The starting design is a 63-residue minibinder set against an HTH crp-type domain-containing protein from Campylobacter.

Target sequence: MIDRLNNDYSEKFDFLSRERIAKFRRESYARGDVIYAQKFKFIILLRGRAKLNCYENGKEFIFSFIRSGAYVCLDKNTSLEILSDCETLQINISELFGLLGDEFASSIINALIKNIYSQRILIKEIVFAKIQTRILNFLNRIANADKIVELPFNIMTLASLLGAPRQNVSQAITKLVNDKKIVKLKGNRIKIL

Starting binder: MFFPFFNDGYLELLRSMKKTYGKEGMRRIFKNSISEEEFEKFIENFDGFKSFKDVFLFFFFLD

Structure prediction before any mutation:
Amino acid sequence: MIDRLNNDYSEKFDFLSRERIAKFRRESYARGDVIYAQKFKFIILLRGRAKLNCYENGKEFIFSFIRSGAYVCLDKNTSLEILSDCETLQINISELFGLLGDEFASSIINALIKNIYSQRILIKEIVFAKIQTRILNFLNRIANADKIVELPFNIMTLASLLGAPRQNVSQAITKLVNDKKIVKLKGNRIKIL
Amino acid sequence: MFFPFFNDGYLELLRSMKKTYGKEGMRRIFKNSISEEEFEKFIENFDGFKSFKDVFLFFFFLD
């Protein structure tokens, strides 16, 4: 990662005037430092890397790795652990409202939506790949010597056996066909390729 | 668990934006992030969200 002292945040955050930036607390941190909040705190990570942690019953979870240019909101149940030298702008959420203009608000919303969709894609891919593997393992166990499986039941029964939603099983089978891992034959038969 | 690390501070922010900008201002703010159809569904449901988890799940299942 390259530390660029002159322009890293000014180009990305050109919509923030000097007057608005002055309303934030600007803070620098080193690797190993941890930022906490008692009230909702909004943070702009101008430079560096961090991880957002959540605590429940004393147990830490890693929810996200945070990189330069990101927005983060902390509360009393979260912390931001610094992974490399970083620079931040910090403000309580209650004070942020008076600093919003269309461009800043749009930037925050765009970042929020992109993050939600990226996590949706990742979570669905993890679940979907697990289902595909379980389908293939099942098919391989019951295939005959010619790698042909004769299913005595339908997709709904298969989904029950795998403990997965029918729609997810159907989509996983379609993916396996498209990836040329299996071929559907007449009569509820499947050939493993 | 891979939750978005979003806490109710983001819901507080969204509520403040809606109060400040109104529905039409929110439409303008969201226009480059989601489709018009997605926005209409979001704003129609917005007052029923009780935590940011509801916002996350709304977008998680939208498509």
């Amino acid at each position: 990662m390259i530390d660029r002292l002159n322009n890293d945040y000014s180009e990305k955050f050109d919509f923030l005037s000097r007057e608005r930036i002055a309303k934030f607390r600007r803070e620098s941190y080193a690797r190993g430092d941890v930022i906490y909040a008692q009230k909702f705190k909004f943070i702009i990570l101008l430079r560096g890397r961090a991880k957002l942690n959540c605590y429940e019953n004393g147990k830490e979870f890693i929810f996200s790795f945070i990189r330069s240019g990101a927005y983060v909101c902390l509360d009393k149940n979260t912390s931001l652990e610094i992974l490399s030298d970083c620079e931040t702008l910090q403000i309580n959420i209650s004070e942020l409202f008076g600093l919003l203009g269309d461009e800043f608000a749009s930037s925050i919303i765009n970042a929020l939506i992109k993050n939600i969709y990226s996590q949706r894609i990742l979570i669905k891919e993890i679940v979907f790949a697990k289902i595909q593997t379980r389908i293939l393992n099942f098919l391989n166990r019951i295939a005959n010597a010619d790698k042909i499986v004769e299913l005595p039941f339908n997709i709904m029964t298969l989904a029950s056996l795998l403990g997965a939603p029918r729609q997810n099983v159907s989509q996983a089978i379609t993916k396996l066909v498209n990836d040329k891992k299996i071929v559907k034959l007449k009569g509820n038969r499947i050939k493993i390729l | 668990m891979f939750f978005p690390f979003f806490n109710d501070g983001y819901l507080e922010l969204l509520r403040s934006m809606k109060k400040t900008y109104g529905k039409e201002g929110m439409r303008r703010i969201f226009k480059n992030s989601i489709s018009e159809e997605e926005f209409e569904k979001f704003i129609e449901n917005f007052d029923g969200f009780k935590s940011f988890k509801d916002v996350f799940l709304f977008f998680f299942f939208l498509d």

Structures and binding effects here are all model predictions, so experiments might show otherwise.

The binder covers a largely hydrophobic surface. Its N-terminal loop lays Phe2 and Phe5 against target Phe63, while its Asn7 hydrogen-bonds to the backbone of target Cys73. Binder helix 1 runs past target Phe40, Ile93 and Phe97. Binder helices 2 and 4 follow the target's helical stretch from Asp102 to Lys124, with a salt bridge from binder Arg28 to target Asp102. Each round makes substitutions in the working design, the best binder so far.

Round 1. Adding p.Leu14Glu and p.Phe30Ile should make binding weaker. Leu14, in helix 1, only grazes target Ile109 and Leu112, and Phe30, in helix 2, rests on target Ile109. Neither replacement keeps a lasting contact. A charge beside hydrophobic residues and the loss of a ring's reach could each contribute. Both substitutions are dropped.

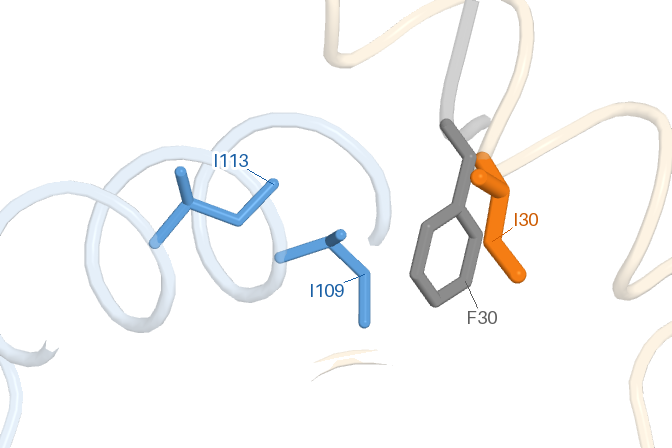
The p.Phe30Ile site with target Ile109 and Ile113, showing the old side chain in gray, the new in orange and target residues in blue. Only one of the repeated predictions is pictured each time, with dashes for its possible hydrogen bonds; only those that persist from model to model count as bonds in the text.

Round 2. The variant with p.Pro4Leu, p.Tyr10Pro and p.Ser33Ala is predicted to be neither stronger nor weaker than the working design. In the N-terminal loop, Leu4 gains a backbone hydrogen bond to target Gln119. In helix 1, Pro10 keeps target Cys73 but gives up the tyrosine's contact with Leu112. Ala33, in the loop after helix 2, still touches target Asn110 but lacks the serine's hydrogen bond. Gains and losses may cancel, and none is kept.

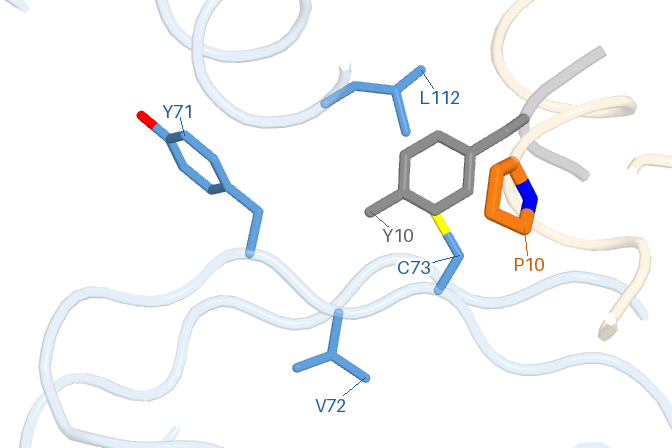
The p.Tyr10Pro site with target Cys73 and Leu112.

Round 3. With p.Asn7Tyr, p.Phe30Val and p.Phe60Gln, the binder is expected to bind far less tightly. The variant cannot be placed reliably, so its contacts are unknown. It lacks the Asn7 amide beside target Cys73, the Phe30 ring on target Ile109 and the Phe60 ring of helix 4 on target Arg120, Ile123 and Lys124. This round cannot apportion the damage, and the set is discarded.

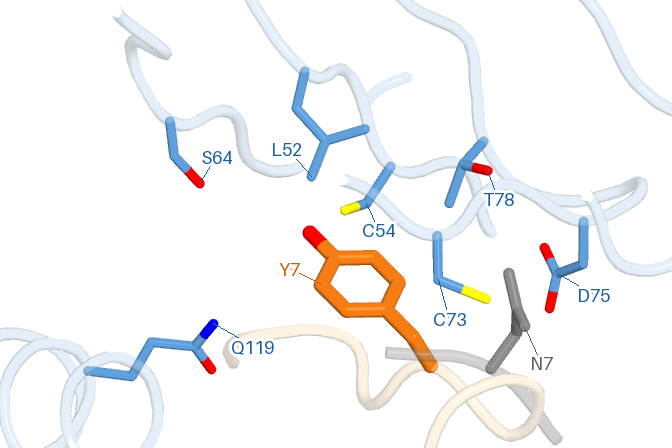
The p.Asn7Tyr site with target Leu52, Cys73, Asp75 and Thr78.

Round 4. Our model suggests that p.Ile34Val has little effect on recognition of the target. This loop residue leans on target Ile113 before and after, so a branched hydrophobic side chain one carbon shorter seems sufficient. The working design keeps isoleucine.

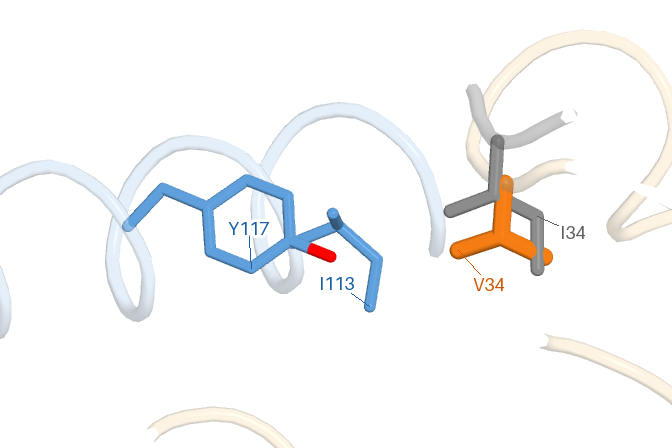
The p.Ile34Val site with target Ile113 and Tyr117.

Round 5. The predicted affinity conferred by p.Ser16Ile, p.Glu38Lys and p.Asp63Ile roughly equals that of the working design. In helix 1, Ile16 adds target Leu96 to the serine's contact with Phe97. At the C-terminus, Ile63 newly reaches target Tyr117 and Arg120, while position 38 in helix 3 stays peripheral. Binder Phe6 and Asn7 lose contacts, perhaps offsetting the added packing. Nothing is carried forward.

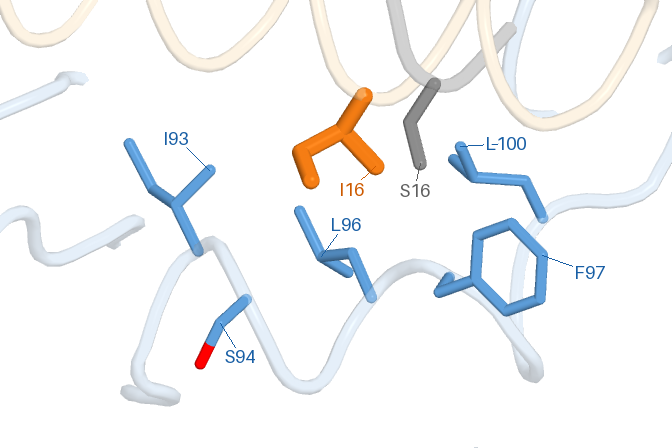
The p.Ser16Ile site with target Ile93, Leu96 and Phe97.

Round 6. Adding p.Tyr21Glu and p.Phe60Leu should weaken binding. Tyr21, in helix 1, skims target residues Leu100 to Asp102, and glutamate there puts a negative charge near that aspartate, which probably repels it. Leu60 keeps target Arg120 and Ile123 but loses Lys124, and binder Phe59 loses its backbone hydrogen bond to target Arg120. Either substitution could be responsible, and neither stays.

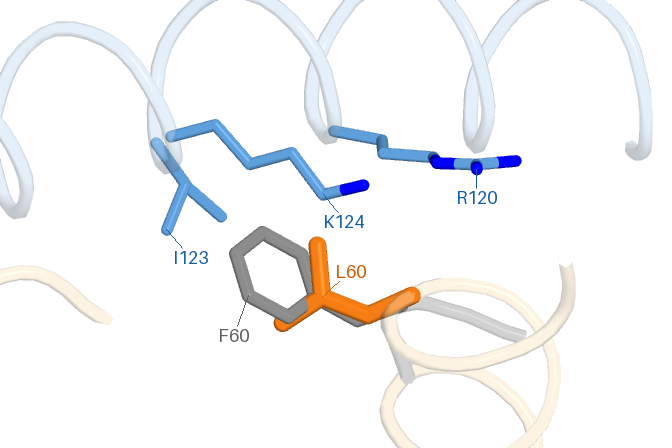
The p.Phe60Leu site with target Arg120, Ile123 and Lys124.

Round 7. The p.Glu12Arg variant is predicted to be a weaker binder than the working design. Glu12, in helix 1, lies against target Phe40 and Ile93, whereas arginine retains only Phe40. No salt bridge to the target is involved, so a poorer fit may be the cause, though the charge reversal could also matter. Glutamate stays.

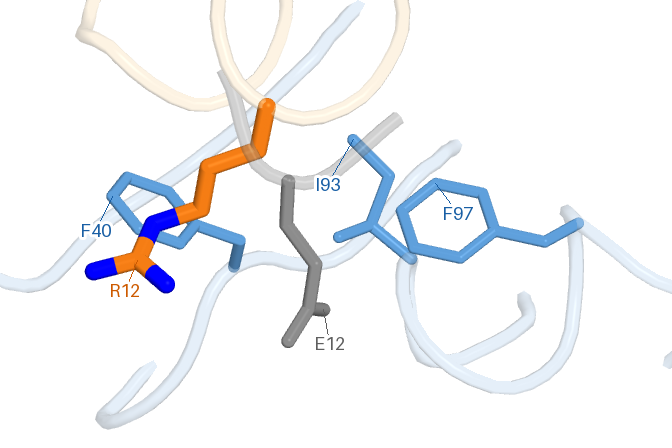
The p.Glu12Arg site with target Phe40 and Ile93.

Round 8. With p.Asn7Tyr alone, the binder is expected to bind far less tightly. Asparagine nestles against target Phe40 and Asp75 and hydrogen-bonds to the Cys73 backbone. Tyrosine gives all this up and meets target Leu52 instead, while binder Phe6 slips off target Leu112. The site seems to need a compact polar group, and this substitution could by itself explain much of round 3. It is dropped.

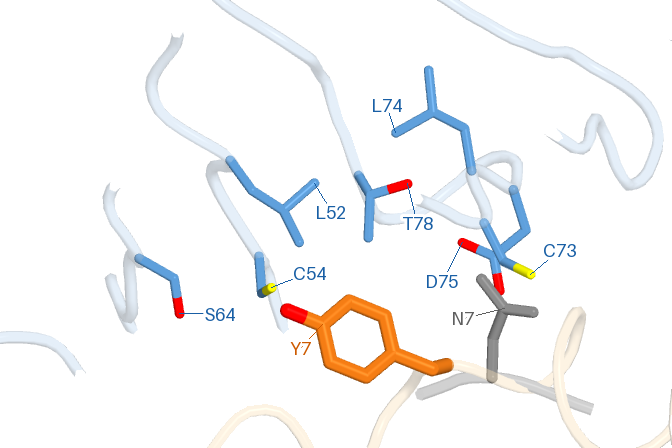
The p.Asn7Tyr site with target Leu52, Cys73 and Asp75.

Round 9. Our model suggests that p.Met17Gln, p.Ser33Phe and p.Ile34Met severely hinder recognition of the target. No dependable binding arrangement emerges. Met17, in helix 1, normally sits among target Leu100, Ala105, Ile108 and Ile109, where a polar amide would be costly to bury. Phenylalanine at 33 cannot make the serine's hydrogen bond to target Asn110, and methionine at 34 changes the shape facing target Ile113. The causes cannot be separated, and all are discarded.

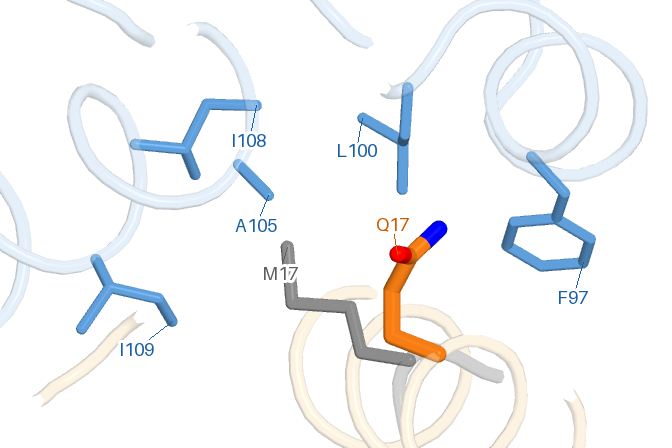
The p.Met17Gln variant laid onto the earlier design's pose, with target Leu100, Ala105, Ile108 and Ile109.

Round 10. The computed affinity conferred by p.Asn7Lys trails that of the working design by a wide margin. Lysine reaches target Leu52, Phe63 and Thr78, abandoning Asp75 and the hydrogen bond to Cys73. Binder Phe6 again loses target Leu112. A hydrogen-bond donor is apparently not enough if it sits on too long a side chain. Asparagine stays.

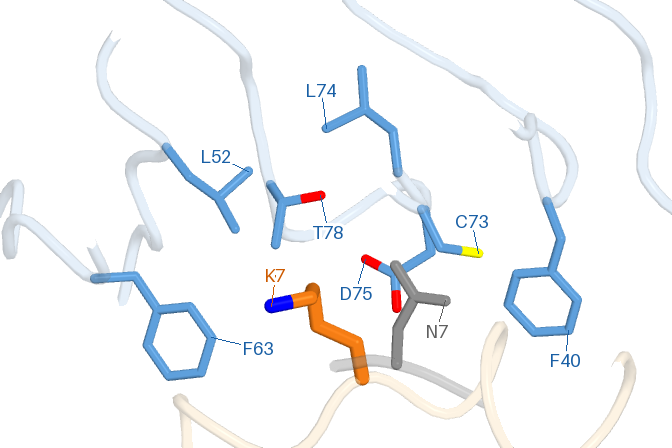
The p.Asn7Lys site with target Leu52, Phe63, Cys73, Asp75 and Thr78.

Round 11. Adding p.Leu14Phe should make binding weaker. The ring sits against target Ile109 and Leu112, which leucine only brushes, so the contacts do not explain the result. Crowding within the binder is one possibility. Leucine is retained.

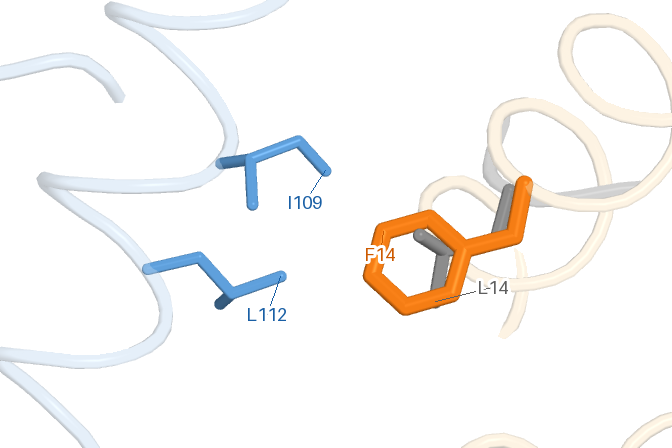
The p.Leu14Phe site with target Ile109 and Leu112.

Round 12. The variant with p.Phe5Tyr, p.Leu14Tyr and p.Asp63Arg is predicted to be much the weaker binder. Phe5 lies on target Phe63, Ser64 and Gln119, while Tyr5 extends to target Leu52 and hydrogen-bonds to Thr78 and the Cys73 backbone. Binder Asn7 loses target Asp75, and binder Phe6 loses target Leu112 and Asn115, so the hydroxyl may be intruding on the asparagine's site. Tyr14 touches target Ile109, but it is an aromatic at the position where phenylalanine was unfavorable. Arg63 finds no lasting partner. None is kept.

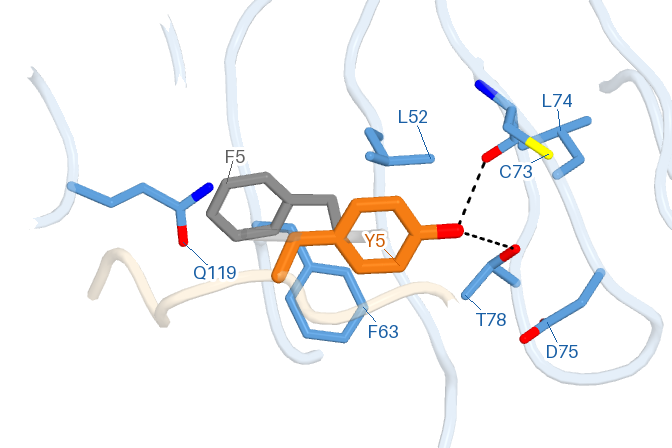
The p.Phe5Tyr site with target Leu52, Phe63, Cys73 and Thr78.

Round 13. With p.Gly9Ala, the binder is expected to bind more tightly. Gly9, early in helix 1, hardly reaches the target, whereas the alanine methyl settles against target Phe40 and Cys73. It probably fills a small gap, and alanine also favors a helix more than glycine does. This variant becomes the working design.

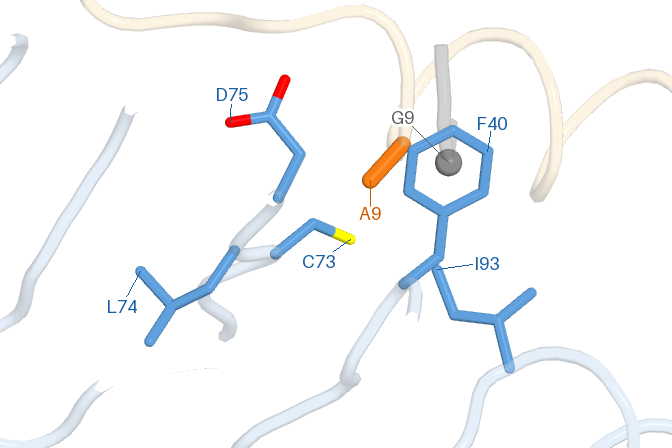
The p.Gly9Ala site with target Phe40, Cys73 and Ile93.

Round 14. Our model suggests that p.Asn7Met and p.Ile29Ser hinder recognition of the target. Methionine turns toward target Leu52 and Cys54 and, like tyrosine and lysine, lacks the hydrogen bond to Cys73. In helix 2, Ile29 covers target Ala105 and Ile109 and makes a backbone hydrogen bond to Ser106, but serine only skims these residues. Both losses plausibly count, and the pair is dropped.

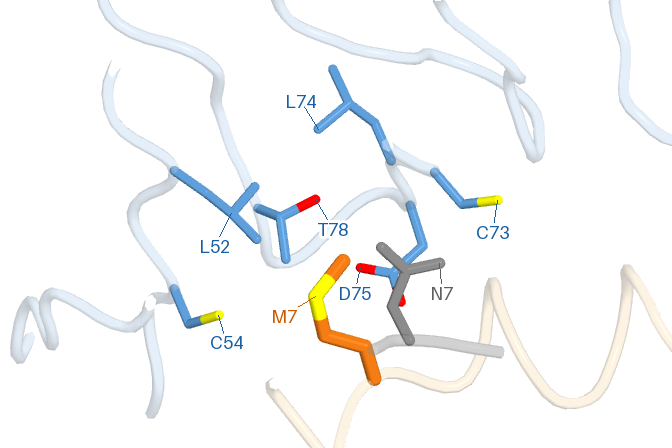
The p.Asn7Met site with target Leu52, Cys54, Cys73 and Thr78.

Round 15. The predicted affinity conferred by p.Asn7Lys, p.Met17Gln and p.Phe59Ile falls far below that of the working design. The variant's placement is too uncertain to read contacts from. It again puts an amide in the hydrophobic site of Met17, and it removes the Phe59 ring of helix 4 from target Ile113, Ile116 and Tyr117. Since p.Asn7Lys was very unfavorable alone, little can be concluded about its companions. All are discarded.

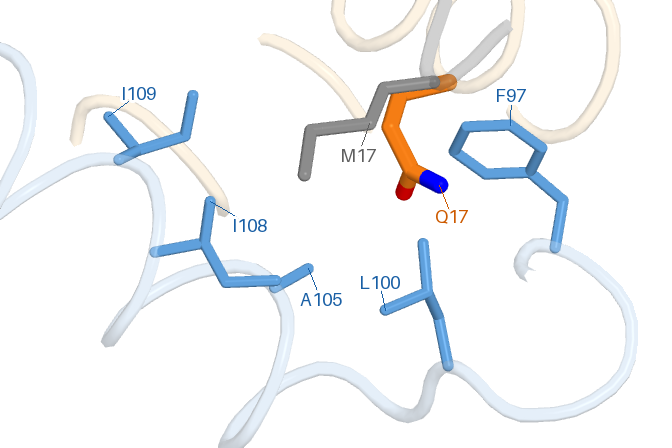
The p.Met17Gln variant laid onto the earlier design's pose, with target Phe97, Leu100, Ala105, Ile108 and Ile109.

Round 16. Adding p.Arg28Phe and p.Ser33Ile should make binding much weaker. Phe28 still touches target Asp102 but cannot form the arginine's salt bridge. Ile33 gains target Ile109 and loses the hydrogen bond to Asn110. Alanine also lacked that bond in round 2, with no net penalty, so bulk at 33 or the missing charge at 28 seems the likelier cause. Neither substitution stays.

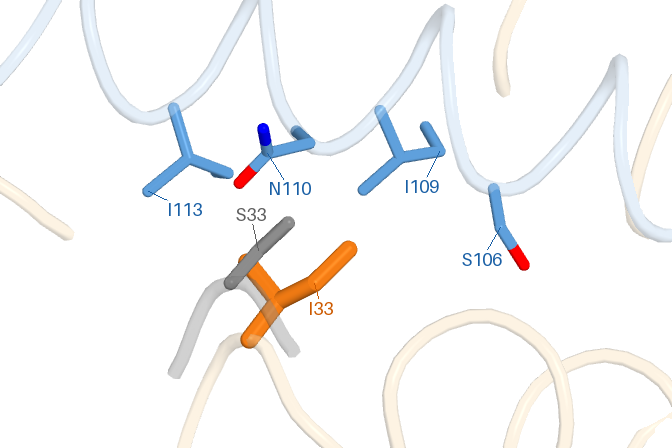
The p.Ser33Ile site with target Ile109, Asn110 and Ile113.

Round 17. The variant with p.Ser16Leu and p.Phe56Leu is predicted to be a stronger binder than the working design. Leu16 spreads over target Ile93, Leu96 and Phe97, where serine meets only Phe97. In helix 4, Leu56 keeps target Ile116 but gives up Gln119 and Ile123. Fuller hydrophobic coverage at 16 is an appealing explanation, but it is not isolated, and isoleucine there brought no net gain in round 5. Both substitutions enter the working design.

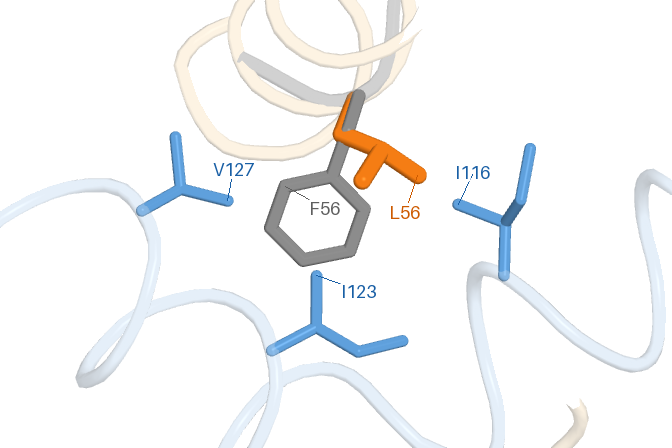
The p.Phe56Leu site with target Ile116, Ile123 and Val127, with the old binder laid onto the new pose.

Round 18. With p.Met1Phe, p.Tyr21Lys and p.Phe60Met, the binder is expected to bind more tightly. Phe1 gives the previously unengaged N-terminus a contact with target Val127. Tyr21 by now hydrogen-bonds to the target backbone from Leu100 to Asp102. Lysine keeps the Leu100 bond and adds a salt bridge to Asp102, complementing the charge that glutamate opposed in round 6. Met60 holds target Ile123 and trades Ile116 and Arg120 for Lys124. Credit cannot be divided, and all are carried forward.

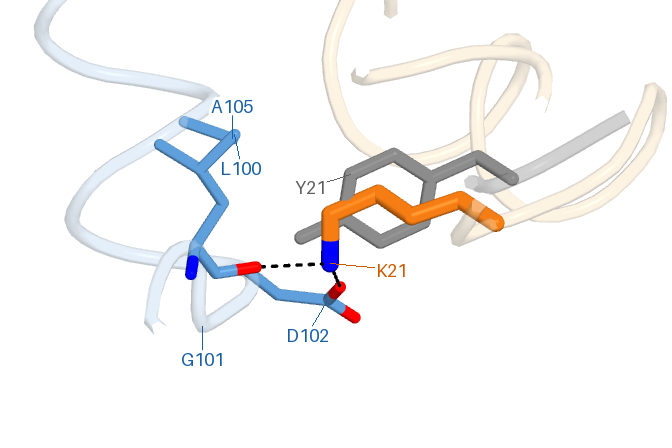
The p.Tyr21Lys site with target Leu100, Gly101, Asp102 and Ala105.

The best design overall carries p.Met1Phe, p.Gly9Ala, p.Ser16Leu, p.Tyr21Lys, p.Phe56Leu and p.Phe60Met. It is predicted to bind far better than the starting design, with a confidently modelled interface.

Final binder: FFFPFFNDAYLELLRLMKKTKGKEGMRRIFKNSISEEEFEKFIENFDGFKSFKDVLLFFMFLD

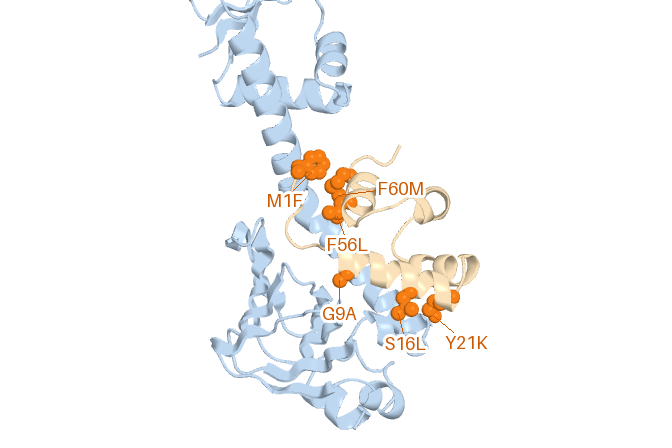
The whole final complex, with the target in pale blue, the binder in pale orange and side chains that differ from the start as orange spheres.

For this target, the predictions favor broad hydrophobic coverage held in place by a few well-positioned polar groups. The clearest evidence concerns the site around target Cys73, which suits asparagine at binder position 7, reaching the target backbone, and alanine at 9, against target Phe40. Leucine at 14 and glutamate at 12 are also preferred to the single replacements tried.

The remaining preferences rest on combined substitutions and modelled contacts. Binder Phe5 and Phe6 cover target Phe63, Leu112 and Ile116. Leu16 and Met17 of the binder fill the hydrophobic patch running from target Ile93 to Ile109. Binder Ile29, Phe30, Ile34, Phe52, Leu56, Phe59 and Met60 line the target's long helical face, with valine also tolerated at 34. Positive side chains at binder positions 21 and 28 pair with target Asp102, and a small residue suits position 33 beside target Asn110.

The predictions argue against long or bulky side chains at binder position 7, aromatics at 14 and arginine at 12. More tentatively, they disfavor tyrosine at 5, polar residues at 17 and 29, bulk at 33 and negative charge near target Asp102. Added contact is not enough by itself, and seems to help when the side chain fits the available space and chemistry.